# Antibody Fv variants against a Pseudomonas ArsR family transcriptional regulator

Target sequence: MPLDLDEIIKALSHPVRRDILHWLKDPAVEFPDQYHSTEHGVCAGQIDQRCGLSQSTVSAHLATLQRAGLVSSQKIGQWHFFQRNEATIQAFLTQMSEEL

Starting Fv: VH: QVQLVQSGGEVKKPGASVKVSCKASGYDDDNDVLSWVRQAPGQGLEWMGWISLDDDEANYEQKFQGRVTMTTDTSTGTAYMELRSLTSDDTAVYYCAREAPFDQQQSGGGGFAVWGQGTTVTVSS VL: DIQLTQSPDSLAVSLGERATINCKSSQSDYYGGFGNGFRAWYQQKPGQPPKLLIYWANKLASGVPDRFSGSGSGTDFTLTISSLQAEDVAVYYCQQEYDFVFTFGGGTKVDIK

The site on this regulator comprised a loop around Y35 and H36, helical residues from H40 to S59, and a strand–loop–strand segment from K75 to F81. Initially, the light-chain loops mainly covered target D33 to S37, while the heavy-chain loops reached Q46, Q49 and K75 to W79. Residues are numbered sequentially along each chain rather than by an antibody scheme.

All structures and binding changes were computed from modelled interfaces, and none was measured. Each candidate was built on and compared with the incumbent, the best design up to that point.

## The W79 and H36 surface

Predicted affinity for the target after heavy-chain F102E, candidate 1, was reduced, and the starting design remained the incumbent. The phenylalanine had rested against target Q78 and W79, whereas the glutamate made no lasting contact. Light-chain D29 also lost target Y35. A charged carboxylate was probably a poor substitute for a ring beside tryptophan.

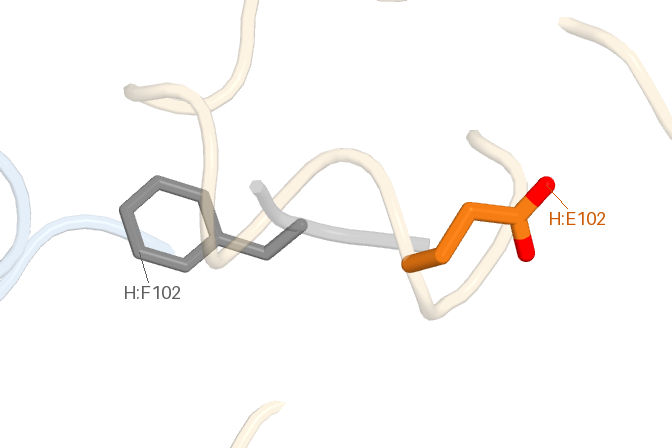
Heavy-chain F102E, with the old side chain gray and the new one orange; target residues, blue in the close-ups, are too distant to appear here. In every panel, a dashed line is a polar contact in that particular model; the description keeps to bonds found in a majority of the models.

Given light-chain G37V, E97L and F100Y in candidate 2, modelled binding dropped sharply, and the changes were discarded. Previously, light-chain G37 had skimmed target Y35, E97 had hydrogen-bonded to target Y35 and H36, and F100 had nestled among target H36, H40, I76, W79 and F81. The variant could not be placed reliably. Leucine cannot form side-chain hydrogen bonds, and a tyrosine hydroxyl might crowd the pocket, but neither cause was isolated.

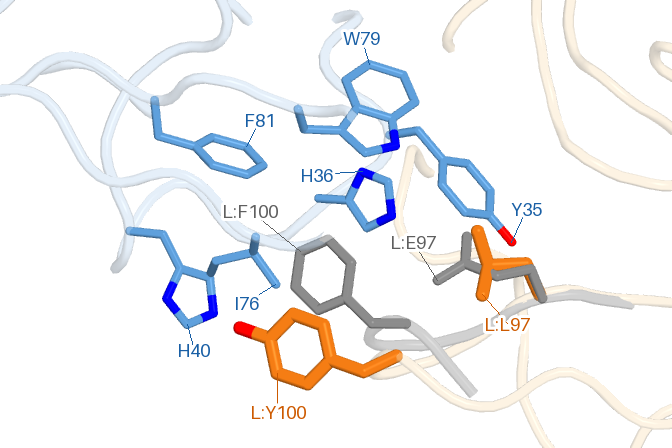
Light-chain F100Y and E97L, overlaid on the earlier pose with target Y35, H36, H40, I76, W79 and F81.

Candidate 3 carried heavy-chain G108E. Predicted affinity was about the same, so the incumbent stood. The glycine had only grazed target W79, and the glutamate found no stable partner. Although light-chain Y31 lost target Y35, the change seemed to be tolerated at this peripheral position.

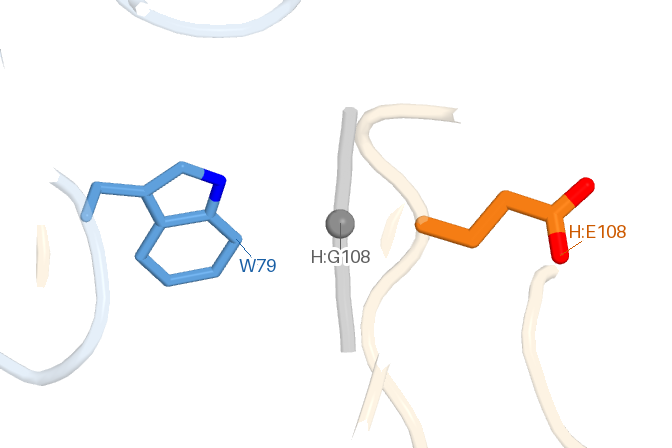
Heavy-chain G108E with target W79.

## K75, the helices and the Y35 loop

Predicted affinity after heavy-chain S52L with light-chain D29S and F34Y, candidate 4, was reduced, and none was kept. Heavy-chain S52 had hydrogen-bonded to target K75, light-chain D29 had lain against target Y35, and light-chain F34 had lacked a consistent contact. Removing the hydroxyl beside the lysine was one plausible cost, but the variant gave no dependable pose in which to check this.

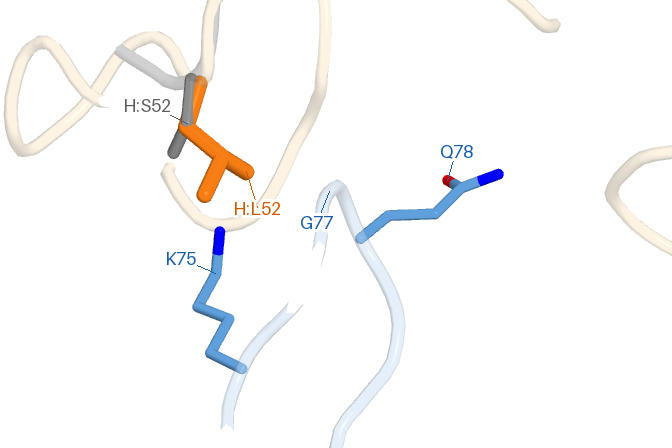
Heavy-chain S52L, overlaid on the earlier pose with target K75, G77 and Q78.

With heavy-chain Q105P and light-chain Y30D and Y98T in candidate 5, modelled binding fell, leaving the incumbent in place. Heavy-chain position 105 exchanged a backbone hydrogen bond with target Q49 for one with G45, and heavy-chain F102 lost target W79. Light-chain Y30 had covered target Y35, H36 and S37, but aspartate did not engage, while light-chain position 98 stayed marginal to Y35. Either the lost ring or a loop reshaped by proline could have been responsible.

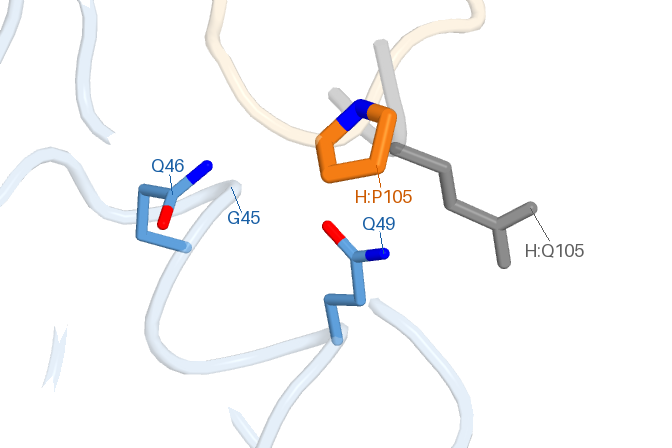
Heavy-chain Q105P with target G45, Q46 and Q49.

Candidate 6 introduced light-chain Y31N. Predicted affinity was roughly maintained, and the change was not adopted. The tyrosine had lain along target D33, Q34 and Y35, while the smaller asparagine merely brushed P32 to Y35. The ring's contacts apparently contributed little.

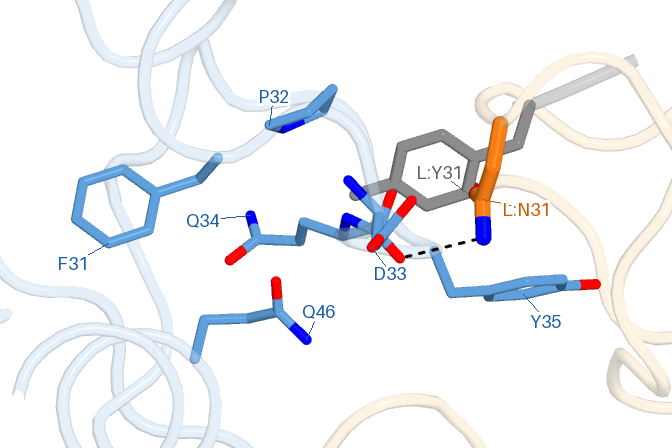
Light-chain Y31N with target F31 to Y35 and Q46.

Predicted affinity after heavy-chain Q104R with light-chain F34K and F38S was improved, and candidate 7 became the incumbent. Heavy-chain Q104 had only skirted target A44 and G45. The arginine lay against target A44 and Q55, formed a salt bridge with D48, and hydrogen-bonded to S59 and the Q55 backbone. Its long chain and positively charged tip seemed well suited to this acidic, polar patch.

Light-chain K34 formed a salt bridge with target D33 where phenylalanine had been idle. Light-chain S38 retained target Y35 but gave up H36 and W79. The new charge pairs plausibly explained the gain, although no change was tested alone.

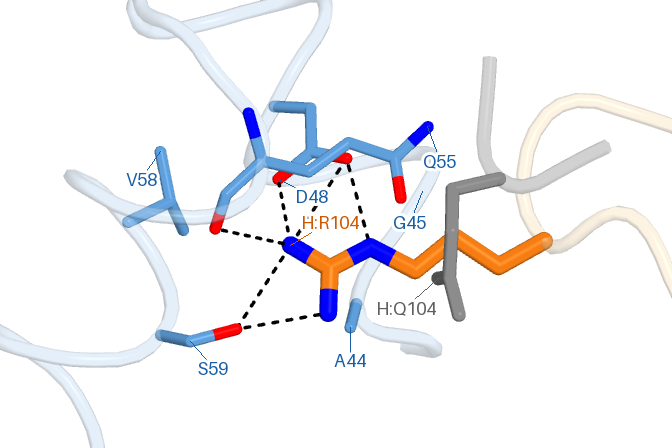
Heavy-chain Q104R with target A44, G45, D48, Q55, V58 and S59.

Given light-chain D99E in candidate 8, modelled binding rose, and the change was carried forward. The aspartate had scarcely reached target H40. The glutamate hydrogen-bonded to H40 and the S37 backbone and rested against S37. Since the charge was unchanged, the extra methylene probably helped by bringing the carboxylate within range.

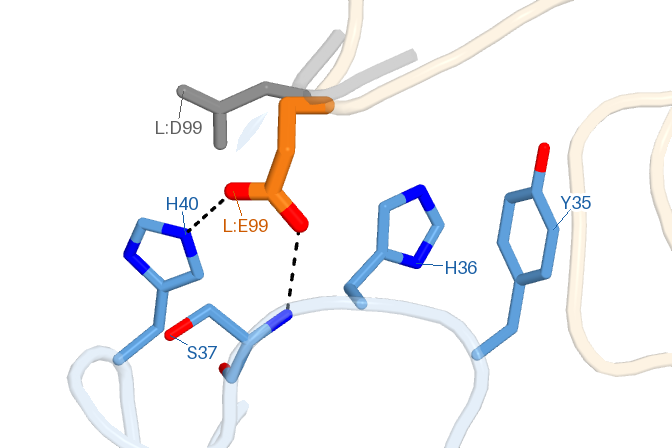
Light-chain D99E with target Y35, H36, S37 and H40.

Candidate 9 combined heavy-chain S107Y and light-chain D29F. Predicted affinity improved, making this the incumbent. Heavy-chain S107 had by then come to lie against target Y35, with a backbone hydrogen bond to H36; the tyrosine kept only the Y35 contact. Light-chain position 29 lost its backbone hydrogen bond to Y35 and most of its contact there, while light-chain S38 gained such a bond. A broader aromatic surface against Y35 may have helped, but the contacts did not clearly explain the gain.

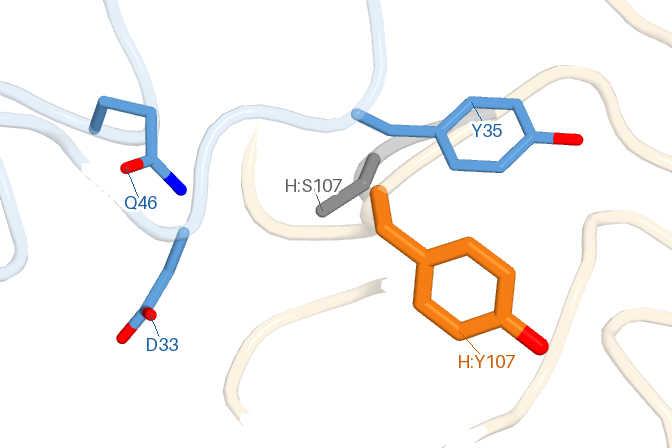
Heavy-chain S107Y with target D33, Y35 and Q46.

## The D48 and Q55 patch

Predicted affinity after heavy-chain D32Y and Q105F, candidate 10, was greatly reduced, and both were dropped. In the incumbent, heavy-chain Q105 hydrogen-bonded to target D48, made a backbone hydrogen bond with Q49 and leaned on Q55. Phenylalanine lay against Q49 and Q55 without either bond. Heavy-chain position 32 lost a faint contact with target Q78, and heavy-chain Y107 and light-chain S38 lost interactions with target Y35. A new salt bridge from heavy-chain E57 to target K75 and a backbone bond from heavy-chain R104 to target G45 evidently did not compensate.

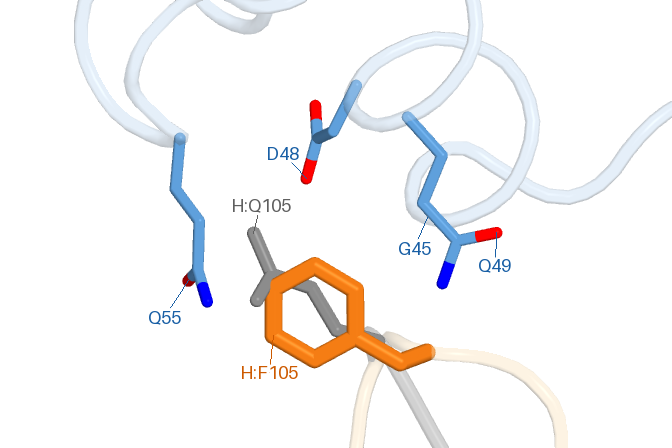
Heavy-chain Q105F with target G45, D48, Q49 and Q55.

With heavy-chain R104N and Q105A in candidate 11, modelled binding dropped steeply, and the incumbent was retained. The asparagine only grazed target A44, G45, D48 and Q55, with none of the arginine's salt bridge or hydrogen bonds. The alanine disengaged, and heavy-chain Y107 again lost target Y35. This suggested that the patch needed long polar side chains, without separating the two positions.

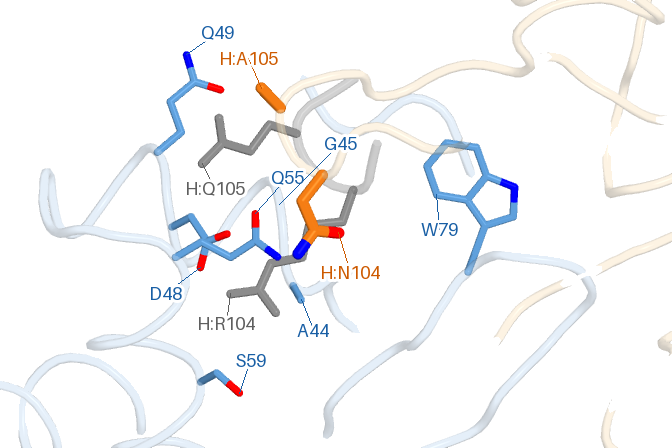
Heavy-chain R104N and Q105A with target A44, G45, D48, Q49, Q55, S59 and W79.

## Around D33, Y35 and Q78

Candidate 12 carried light-chain Y31F. Predicted affinity was essentially maintained, and the tyrosine was kept. Its contacts with target D33 and Y35 gave way to glancing ones along D33 to Y35. Together with the earlier asparagine, this suggested that neither hydroxyl nor ring was essential.

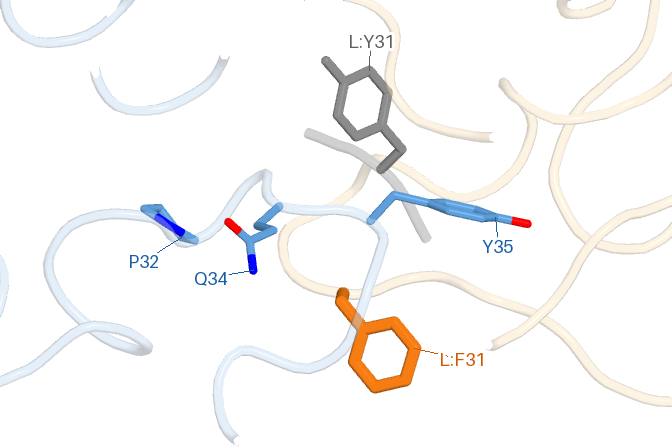
Light-chain Y31F with target P32, Q34 and Y35.

Predicted affinity after heavy-chain N31E and light-chain G32P, candidate 13, was about unchanged, and neither was adopted. Heavy-chain position 31 remained at the fringe of target Q78, and the proline lost the glycine's slight contact with target D33. Both positions probably lay too far out to matter much.

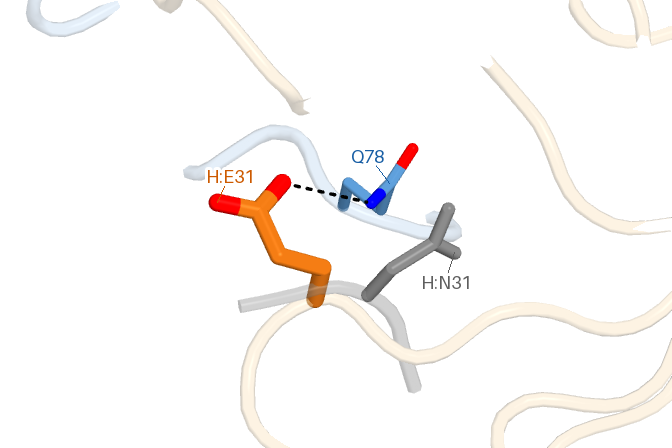
Heavy-chain N31E with target Q78.

Given heavy-chain D32H and D103N in candidate 14, modelled binding stayed about level, as the incumbent stood. The histidine, like the aspartate, just brushed target Q78. The asparagine still skimmed target W79 but no longer Q55, and heavy-chain E57 gained contact with target I76. Neither replaced aspartate had a salt bridge in the incumbent, which may explain the tolerance.

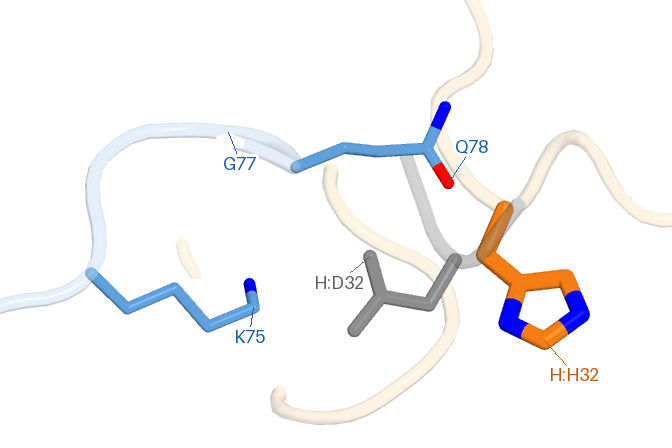
Heavy-chain D32H with target K75, G77 and Q78.

Candidate 15 combined heavy-chain Q105F and G109P with light-chain G37K. Predicted affinity worsened greatly, and the changes were rejected. The phenylalanine lost the glutamine's contacts with target D48, Q49 and Q55 and only grazed C43. The proline and lysine both settled against target Y35, where the glycines had merely skimmed W79 and Y35, respectively.

Light-chain Y31, K34 and E97 gained contacts along the same target loop, but E97 no longer lay against H36, and heavy-chain Y107 and light-chain S38 lost interactions with Y35. Losing the glutamine's hydrogen bonds was a plausible cause, though proline may also have distorted the loop.

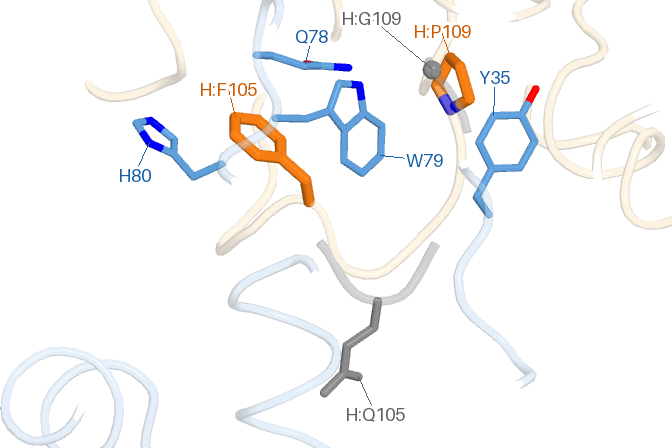
Heavy-chain Q105F and G109P with target Y35, Q78, W79 and H80.

## The complete interface

Candidate 9 was the best design overall, with a confidently modelled interface and far better predicted binding than the start. It carried heavy-chain Q104R and S107Y and light-chain D29F, F34K, F38S and D99E.

Final Fv: VH: QVQLVQSGGEVKKPGASVKVSCKASGYDDDNDVLSWVRQAPGQGLEWMGWISLDDDEANYEQKFQGRVTMTTDTSTGTAYMELRSLTSDDTAVYYCAREAPFDRQQYGGGGFAVWGQGTTVTVSS VL: DIQLTQSPDSLAVSLGERATINCKSSQSFYYGGKGNGSRAWYQQKPGQPPKLLIYWANKLASGVPDRFSGSGSGTDFTLTISSLQAEDVAVYYCQQEYEFVFTFGGGTKVDIK

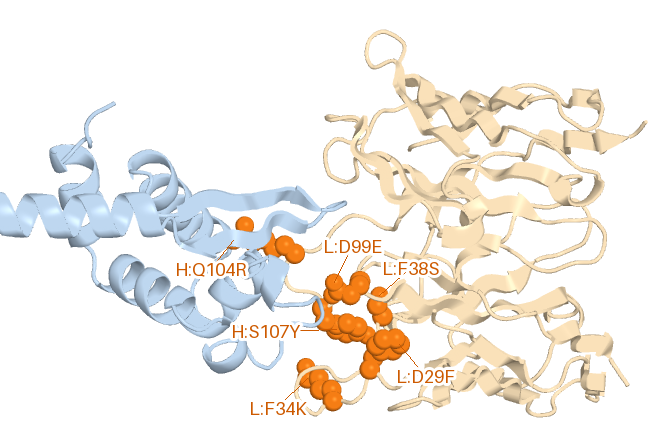
The final complex, with the target pale blue, the Fv pale orange and side chains that differ from the start as orange spheres.

The predictions favored long polar side chains at the target's helical patch: heavy-chain R104 against D48, Q55 and S59, and heavy-chain Q105 against D48 and Q49. Along the target's Y35 to H40 stretch, they favored light-chain glutamates at 97 and 99, with the extra reach at 99 the only gain traced to a single change. Heavy-chain Y107 and light-chain S38 flanked target Y35, while the light-chain K34 salt bridge was not a steady feature of the final model.

Nonpolar side chains covered target I76 to F81, notably light-chain F100 and heavy-chain V33, W50 and F102, and heavy-chain S52 and D54 supplied polar partners for target K75. Light-chain position 31 and heavy-chain position 108 tolerated the changes tried without benefit.

The predictions disfavored glutamate at heavy-chain 102 and every candidate that replaced heavy-chain Q105. Combinations that shortened heavy-chain R104, removed the heavy-chain S52 hydroxyl or altered light-chain E97 and F100 also fared poorly, although the individual causes remained unresolved.